# Nanobody substitutions against a PIN domain-containing protein

The target is a PIN domain-containing protein from Rickettsiales.

Target sequence: MMEDNKNIILDASALIALLGDEKGCEVVEDLLPYAIMSSVNIAEVARFLVSASAMEIDKIQEVIDHLVPSTVPFDNKYAYITANMLSQTKALGLSLGDRACLALAIITGYPVYTADKIWEKLEIENLKVHLIR

Starting nanobody, numbered sequentially along the chain: QVQLVETGGGLVQPGGSLRLSCTASGFKVEGKFLTWYRQAPGKQRELVAVIVGRKDTTNYTDSVRGRFTISRDNTKNMVYLQMNSLKPEDTAVYYCNVIESNSWGQGTQVTVSS

Computed backbone of the complex, before any changes:
Amino acid sequence: MMEDNKNIILDASALIALLGDEKGCEVVEDLLPYAIMSSVNIAEVARFLVSASAMEIDKIQEVIDHLVPSTVPFDNKYAYITANMLSQTKALGLSLGDRACLALAIITGYPVYTADKIWEKLEIENLKVHLIR
Amino acid sequence: QVQLVETGGGLVQPGGSLRLSCTASGFKVEGKFLTWYRQAPGKQRELVAVIVGRKDTTNYTDSVRGRFTISRDNTKNMVYLQMNSLKPEDTAVYYCNVIESNSWGQGTQVTVSS
């Protein structure tokens, strides 16, 4: 992986906004070629598609694989980094998936894009959070 | 309510071209996540192409990349699949789909035969 590139982290809400044609979807569309997502957030998007469509899971996987250029597996080392986000996020009610996304942004140093306005309240050193809307 | 109707299939010789149309009603195609799939006899339905977003971001399965083009006409509320350099292995029933759809339509038959 080359440093000094345009890579960014997407949370599930951002990708769902694109798939559902929600406010901010054009921001996500522009970023999509550079998107990196946690496999935990991929699971959230896949669940959304399972509930919103007639698509079988293998077809959903094909679609997501075609749209999202890079995914990061949620392994043991990543899991403990995610758990360590609790004290900084507890008051905001963020989910496991949200914390996994934030942990990935910390691990990579890349900016993270979200549709969830509550993320503006995060006070985490070296974290760059952008709203898509 | 939400309906997608596929047309434009037919019999064509190898190397030929066809343009499939998907007519949408009950929603506007602009910005929506739409797909073309195909199903050959005895095979599972497979992804062919996707279009998403208001800037018409597209992607294709490898077997059709460079030969097929997905597009849409927001004024006519239609999605297209332009199929060039057709091969016998492209023979299938072709379906379009939108994320909100709960079922598959009838599809349109494409047969590539010499």

Every structure here is modelled and every binding outcome is a prediction drawn from it, not a measurement.

## R to Y at position 54

Problem: The best design so far serves as the template, beginning with the starting nanobody. Does R to Y at position 54, in CDR2, reduce its predicted affinity for the target?

Solution: Yes, predicted affinity decreases. The binder's R54 forms a salt bridge with target D21 and lies against E26. Tyrosine hydrogen-bonds to D21, adds contact with C25 and keeps the backbone hydrogen bond to E29. It is uncharged, however, and this acidic patch probably prefers a positive partner. The template stays.

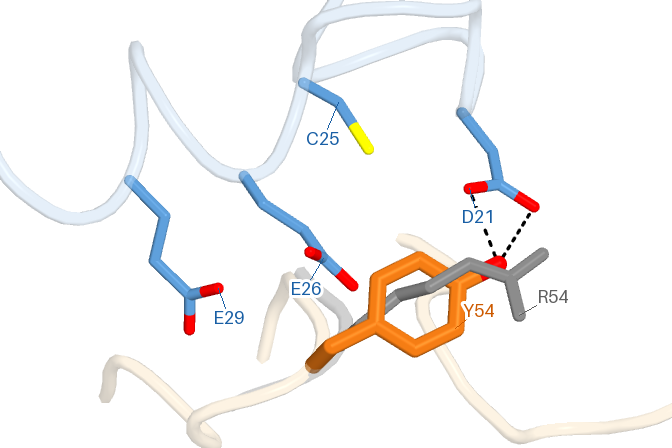
R to Y at position 54 beside target D21, C25, E26 and E29, with the old side chain gray, the new one orange and target residues blue. Each close-up shows one of several predicted models, with close polar atoms joined by dashes; only those that persist from model to model count as bonds in the text.

## G to S at position 53 and S to G at position 103

Problem: Do G to S at position 53 (CDR2) and S to G at position 103 (CDR3) sacrifice predicted binding strength?

Solution: Yes, a great deal, and the candidate cannot be placed reliably on the target. In the template, G53 only grazes target L18 and E29, and S103 grazes A54. Glycine may allow a backbone shape that CDR2 needs, but either substitution could be responsible. Neither is kept.

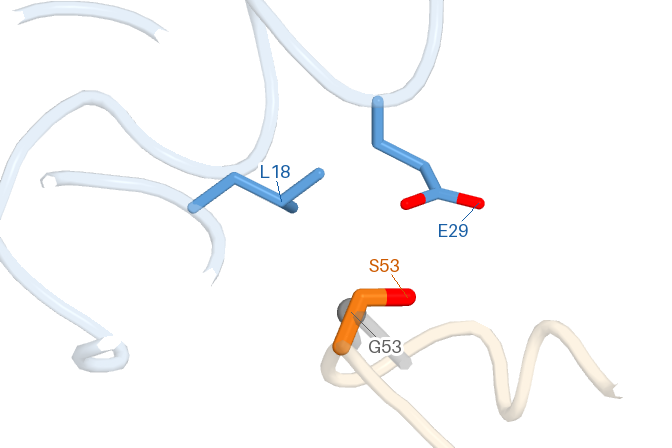
G to S at position 53, with target L18 and E29.

## T to R at position 57

Problem: Is T to R at position 57, in CDR2, bad news for modelled binding?

Solution: Yes, very bad news, and no trustworthy binding arrangement emerges. The binder's T57 rests against target E29 and hydrogen-bonds to it through both backbone and side chain. Arginine might seem a natural partner for glutamate, but it probably cannot reproduce the close fit of a short hydroxyl-bearing side chain. T57 stays.

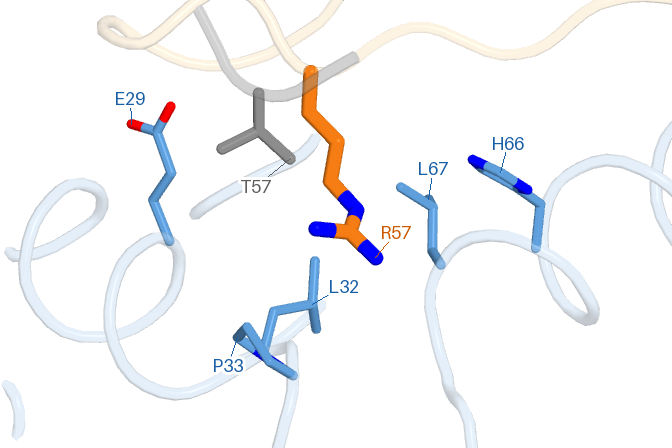
T to R at position 57, with target E29, L32, P33, H66 and L67.

## V to I at position 50 and E to F at position 100

Problem: Are V to I at position 50 (CDR2) and E to F at position 100 (CDR3) likely to strengthen binding?

Solution: Yes, the prediction improves. The binder's V50 hardly reaches target L67, whereas the larger isoleucine settles against it. F100 only brushes target A52 and S53, much as glutamate brushed A52. Better hydrophobic packing and the removal of a negative charge facing an acidic target are both plausible causes, and this candidate cannot separate them. It becomes the template.

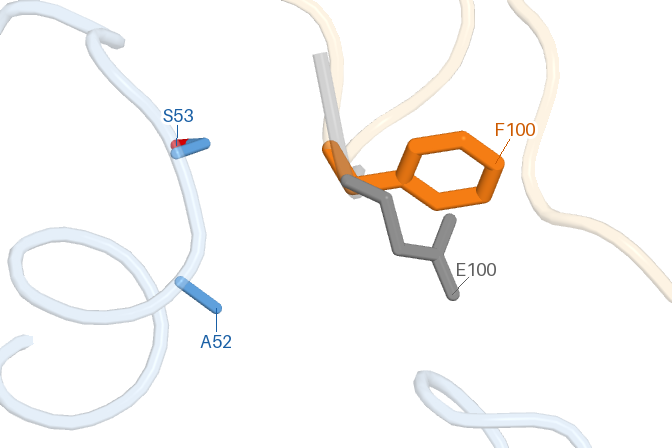
E to F at position 100, with target A52 and S53.

## K to L at position 55 and F to I at position 100

Problem: Judge the candidate with K to L at position 55 (CDR2) and F to I at position 100 (CDR3): does predicted binding drop?

Solution: Yes, it drops. The binder's K55 lies along target E26, E29 and D30, forming a salt bridge with D30. Leucine retains only the contacts with E29, and I100 finds no consistent partner. Elsewhere, binder F33 trades target L67 for L49, L47 trades H66 for V63, and I50 gains V63. The lost salt bridge is a likely cost, though its share is unknown. Both substitutions are dropped.

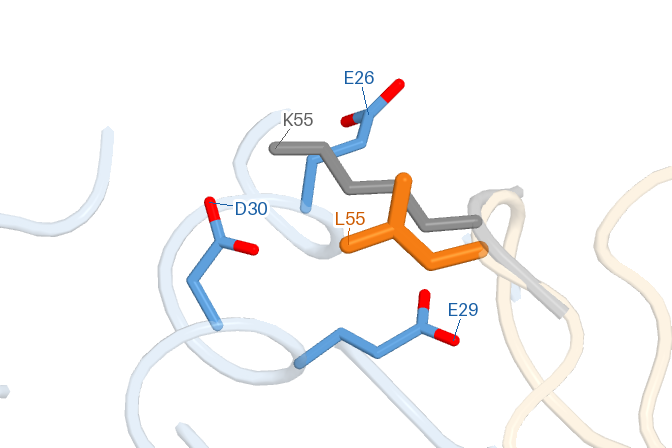
K to L at position 55, with target E26, E29 and D30.

## I to L at position 50

Problem: What verdict would you give I to L at position 50, in CDR2, for binding the target?

Solution: Favourable; predicted binding goes up. Both side chains sit against target L67, so the contacts alone do not explain the gain. Leucine branches farther from the backbone than isoleucine, which may suit this hydrophobic spot better. L50 enters the template.

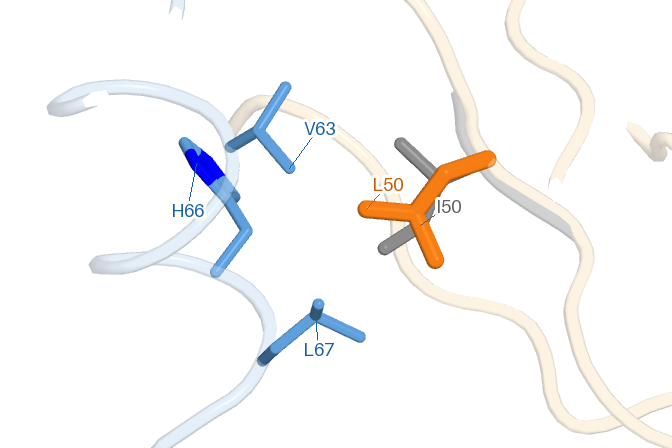
I to L at position 50, with target V63, H66 and L67.

## T to I at position 57

Problem: Does T to I at position 57, in CDR2, reduce the binder's predicted affinity?

Solution: Yes, it decreases. Isoleucine still touches target E29 but loses threonine's hydrogen bonds to it, and neighbouring binder D56 loses its backbone bond to E29 too. Isoleucine shares threonine's branching but lacks its hydroxyl, which suggests that the hydroxyl helps hold this stretch of CDR2 in place. The template is unchanged.

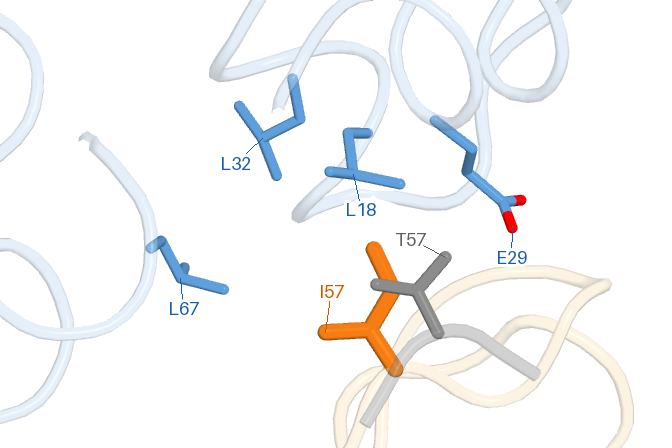
T to I at position 57, with target L18, E29, L32 and L67.

## F to V at position 33

Problem: Does F to V at position 33, in CDR1, sacrifice predicted binding strength?

Solution: No, predicted strength improves. The binder's F33 contacts target L19, V63 and L67, while valine keeps only L19. However, binder V52 now reaches L67, and N97 and the backbone of S101 gain hydrogen bonds to target K59. A salt bridge from binder K32 to target D21 is lost. Removing the ring may let the surrounding loops seat better. V33 is carried forward.

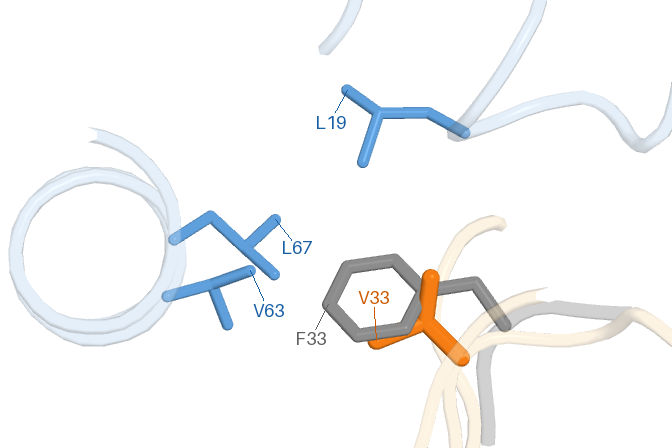
F to V at position 33, with target L19, V63 and L67.

## K to P at position 28 and I to L at position 99

Problem: Are K to P at position 28 (CDR1) and I to L at position 99 (CDR3) bad news for modelled binding?

Solution: No, neither good nor bad. Binder position 28 makes no lasting contact with either residue in place. L99 keeps isoleucine's contacts with target L19 and M55, exchanges L49 for V63 and adds a backbone hydrogen bond to K59. This hydrophobic patch seems to accommodate either isomer. With no clear gain, the template stays.

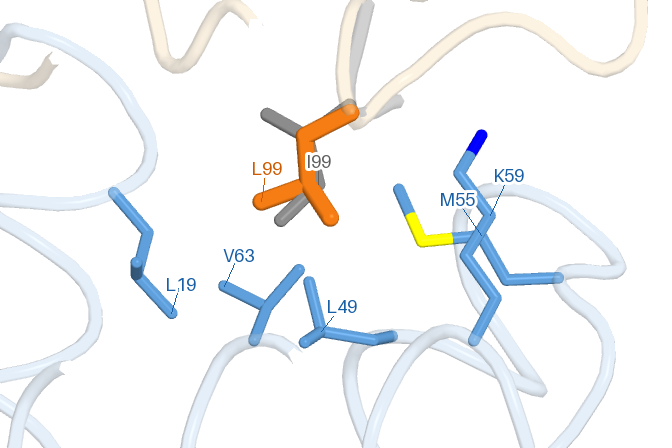
I to L at position 99, with target L19, L49, M55, K59 and V63.

## L to N at position 50 and S to T at position 101

Problem: Are L to N at position 50 (CDR2) and S to T at position 101 (CDR3) likely to strengthen binding?

Solution: No, they are predicted to weaken it. The binder's L50 rests on target H66 and L67, but polar asparagine only skims V63. T101 loses serine's backbone hydrogen bond to target K59 and just brushes M55. Binder N59 also exchanges its hydrogen bond to the H66 backbone for simple packing. Either substitution could account for the decline, and neither is kept.

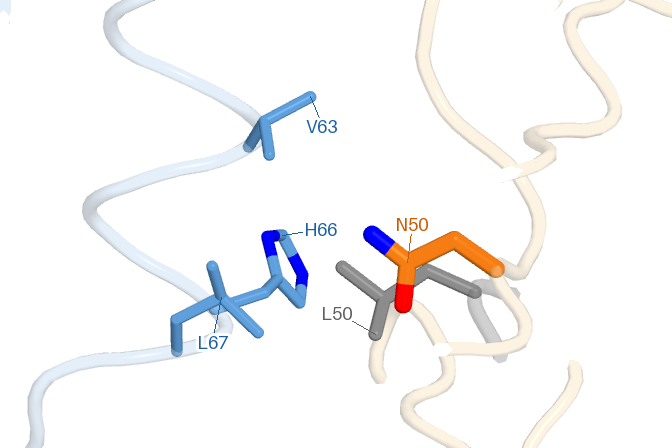
L to N at position 50, with target V63, H66 and L67.

## V to I at position 33 and R to G at position 54

Problem: Judge the candidate with V to I at position 33 (CDR1) and R to G at position 54 (CDR2): does predicted binding drop?

Solution: Yes, it drops sharply. The binder's I33 touches target L19 as valine does, and I99 gains V63. G54 keeps the backbone bond to target E29 but gives up the D21 salt bridge and the E26 contact. That loss is the likelier cause, in line with the tyrosine result, though added bulk at position 33 may contribute. The template stands.

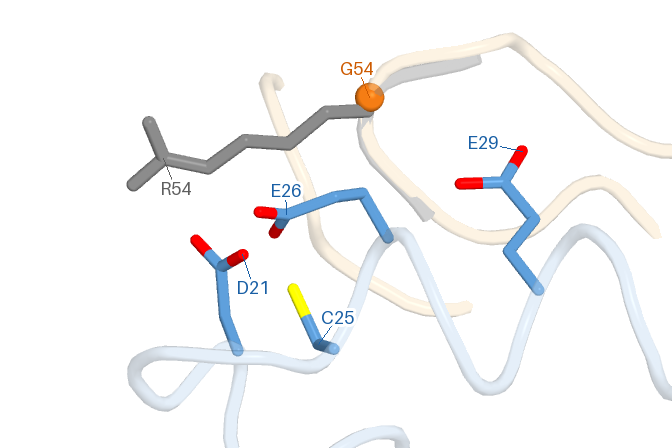
R to G at position 54, with target D21, C25, E26 and E29.

## G to F at position 53

Problem: What verdict would you give G to F at position 53, in CDR2?

Solution: Unfavourable; predicted binding goes down. Where glycine hardly meets the target, the ring contacts L18, L19, E29, L32 and L67, and binder I99 gains V63. But binder V33 loses target L19, and framework L47 loses both V63 and its backbone bond to E62. The ring seems to win its contacts by displacing other parts of the binder. G53 stays.

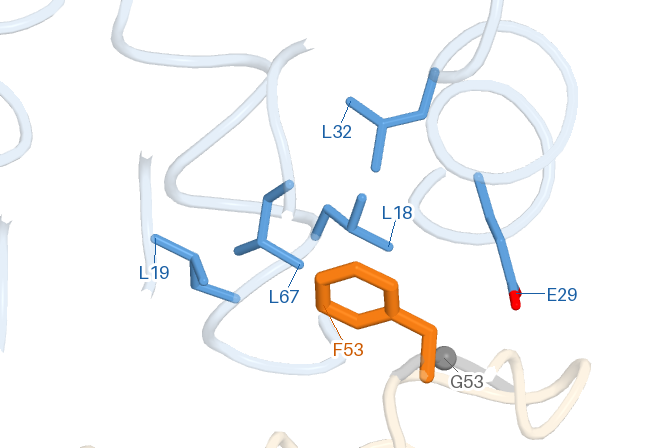
G to F at position 53, with target L18, L19, E29, L32 and L67.

## E to K at position 30

Problem: Does E to K at position 30, in CDR1, reduce predicted affinity?

Solution: No, it seems steady. Both side chains make only glancing contact with target D21, although binder R54 gains a hydrogen bond to the D21 backbone. Position 30 is probably too peripheral for the charge reversal to matter. The template keeps E30.

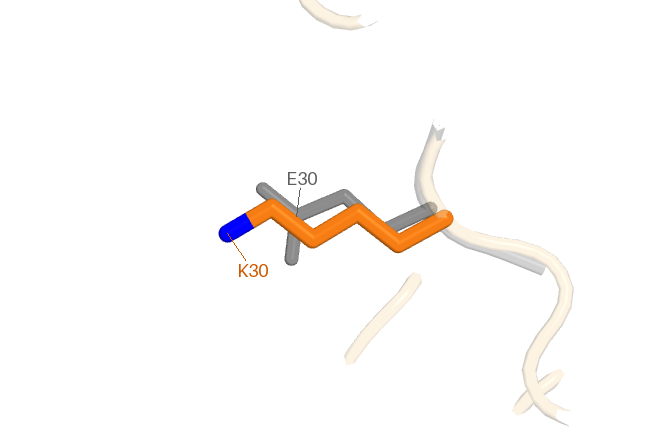
E to K at position 30, with no target residue near enough to draw.

## D to R at position 56 and T to K at position 57

Problem: Do D to R at position 56 and T to K at position 57, both in CDR2, sacrifice predicted binding strength?

Solution: Yes, some strength is lost. The binder's D56 and T57 both hydrogen-bond to target E29. In the candidate those bonds vanish: R56 scarcely reaches E29, and K57 lies against target P33 instead. Whichever substitution matters more, extra positive charge does not appear to compensate for the lost bonds. Neither is adopted.

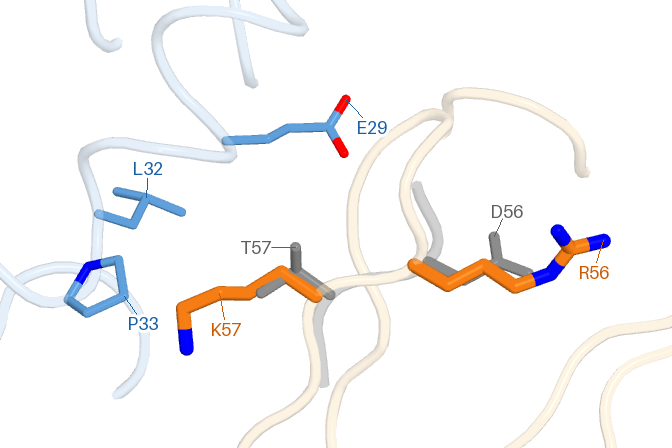
D to R at position 56 and T to K at position 57, with target E29, L32 and P33.

## V to R at position 52

Problem: Is V to R at position 52, in CDR2, bad news for modelled binding?

Solution: Yes, very bad news. The binder's V52 nestles against target L18 and L67. Arginine keeps L67 and swaps L18 for L32, without gaining a salt bridge. Placing a long, charged side chain among leucines probably costs favourable contact with water and returns little. V52 stays.

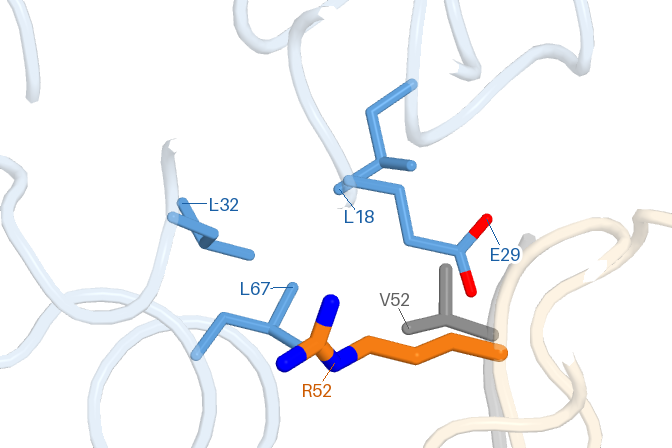
V to R at position 52, with target L18, E29, L32 and L67.

## V to Y at position 33

Problem: Is V to Y at position 33, in CDR1, likely to strengthen binding?

Solution: No, it is predicted to weaken it. Tyrosine extends valine's contact with target L19 to V63 and L67, as phenylalanine did. Binder I99 gains V63, but L47 loses it and V52 loses L67. Both aromatic residues fare worse than valine, suggesting that a ring here crowds its neighbours. The template keeps V33.

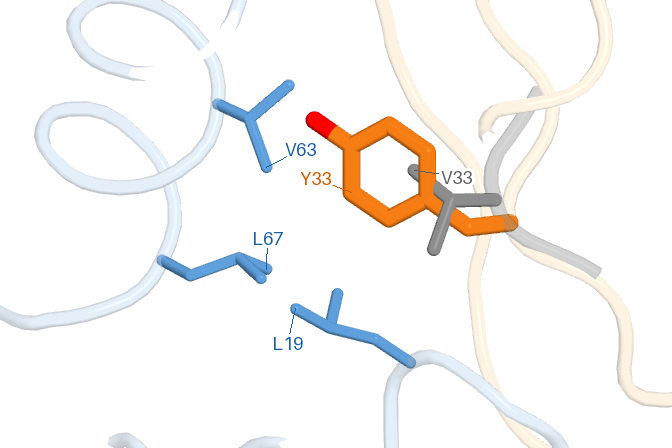
V to Y at position 33, with target L19, V63 and L67.

## The final design and what the target wants

The best design carries F to V at position 33, V to L at position 50 and E to F at position 100. It is predicted to bind far better than the starting nanobody, with a confidently modelled interface.

Final sequence: QVQLVETGGGLVQPGGSLRLSCTASGFKVEGKVLTWYRQAPGKQRELVALIVGRKDTTNYTDSVRGRFTISRDNTKNMVYLQMNSLKPEDTAVYYCNVIFSNSWGQGTQVTVSS

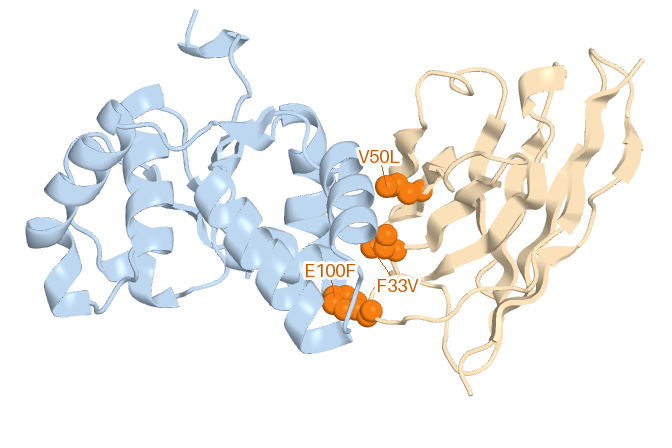
The final complex, with the target pale blue, the binder pale orange and the side chains that differ from the start as orange spheres.

Against the target's acidic patch, the predictions favour binder R54 paired with D21, K55 paired with D30, and T57 hydrogen-bonded to E29, which the backbone of positions 54 to 57 also grips. The evidence is most direct for R54 and T57.

Against the hydrophobic helical surface, they favour modest aliphatic side chains: binder V33 on target L19, L50 on H66 and L67, V52 on L18 and L67, and isoleucine or leucine at 99 near L19 and M55. In the final model, binder F100 also lies against target L19, G20, L49 and S53, though its contribution is never isolated. Framework L47 meets target E62, V63 and H66, while binder N59, N97, S101 and N102 supply surrounding hydrogen bonds.

The predictions argue against aromatic rings at binder positions 33 and 53, arginine at 52, losing the positive charge at 54, and replacing T57 with a long basic or hydrophobic residue. They favour keeping G53, and they reward positive charge only where it reaches an acidic partner without disturbing the bonds to target E29.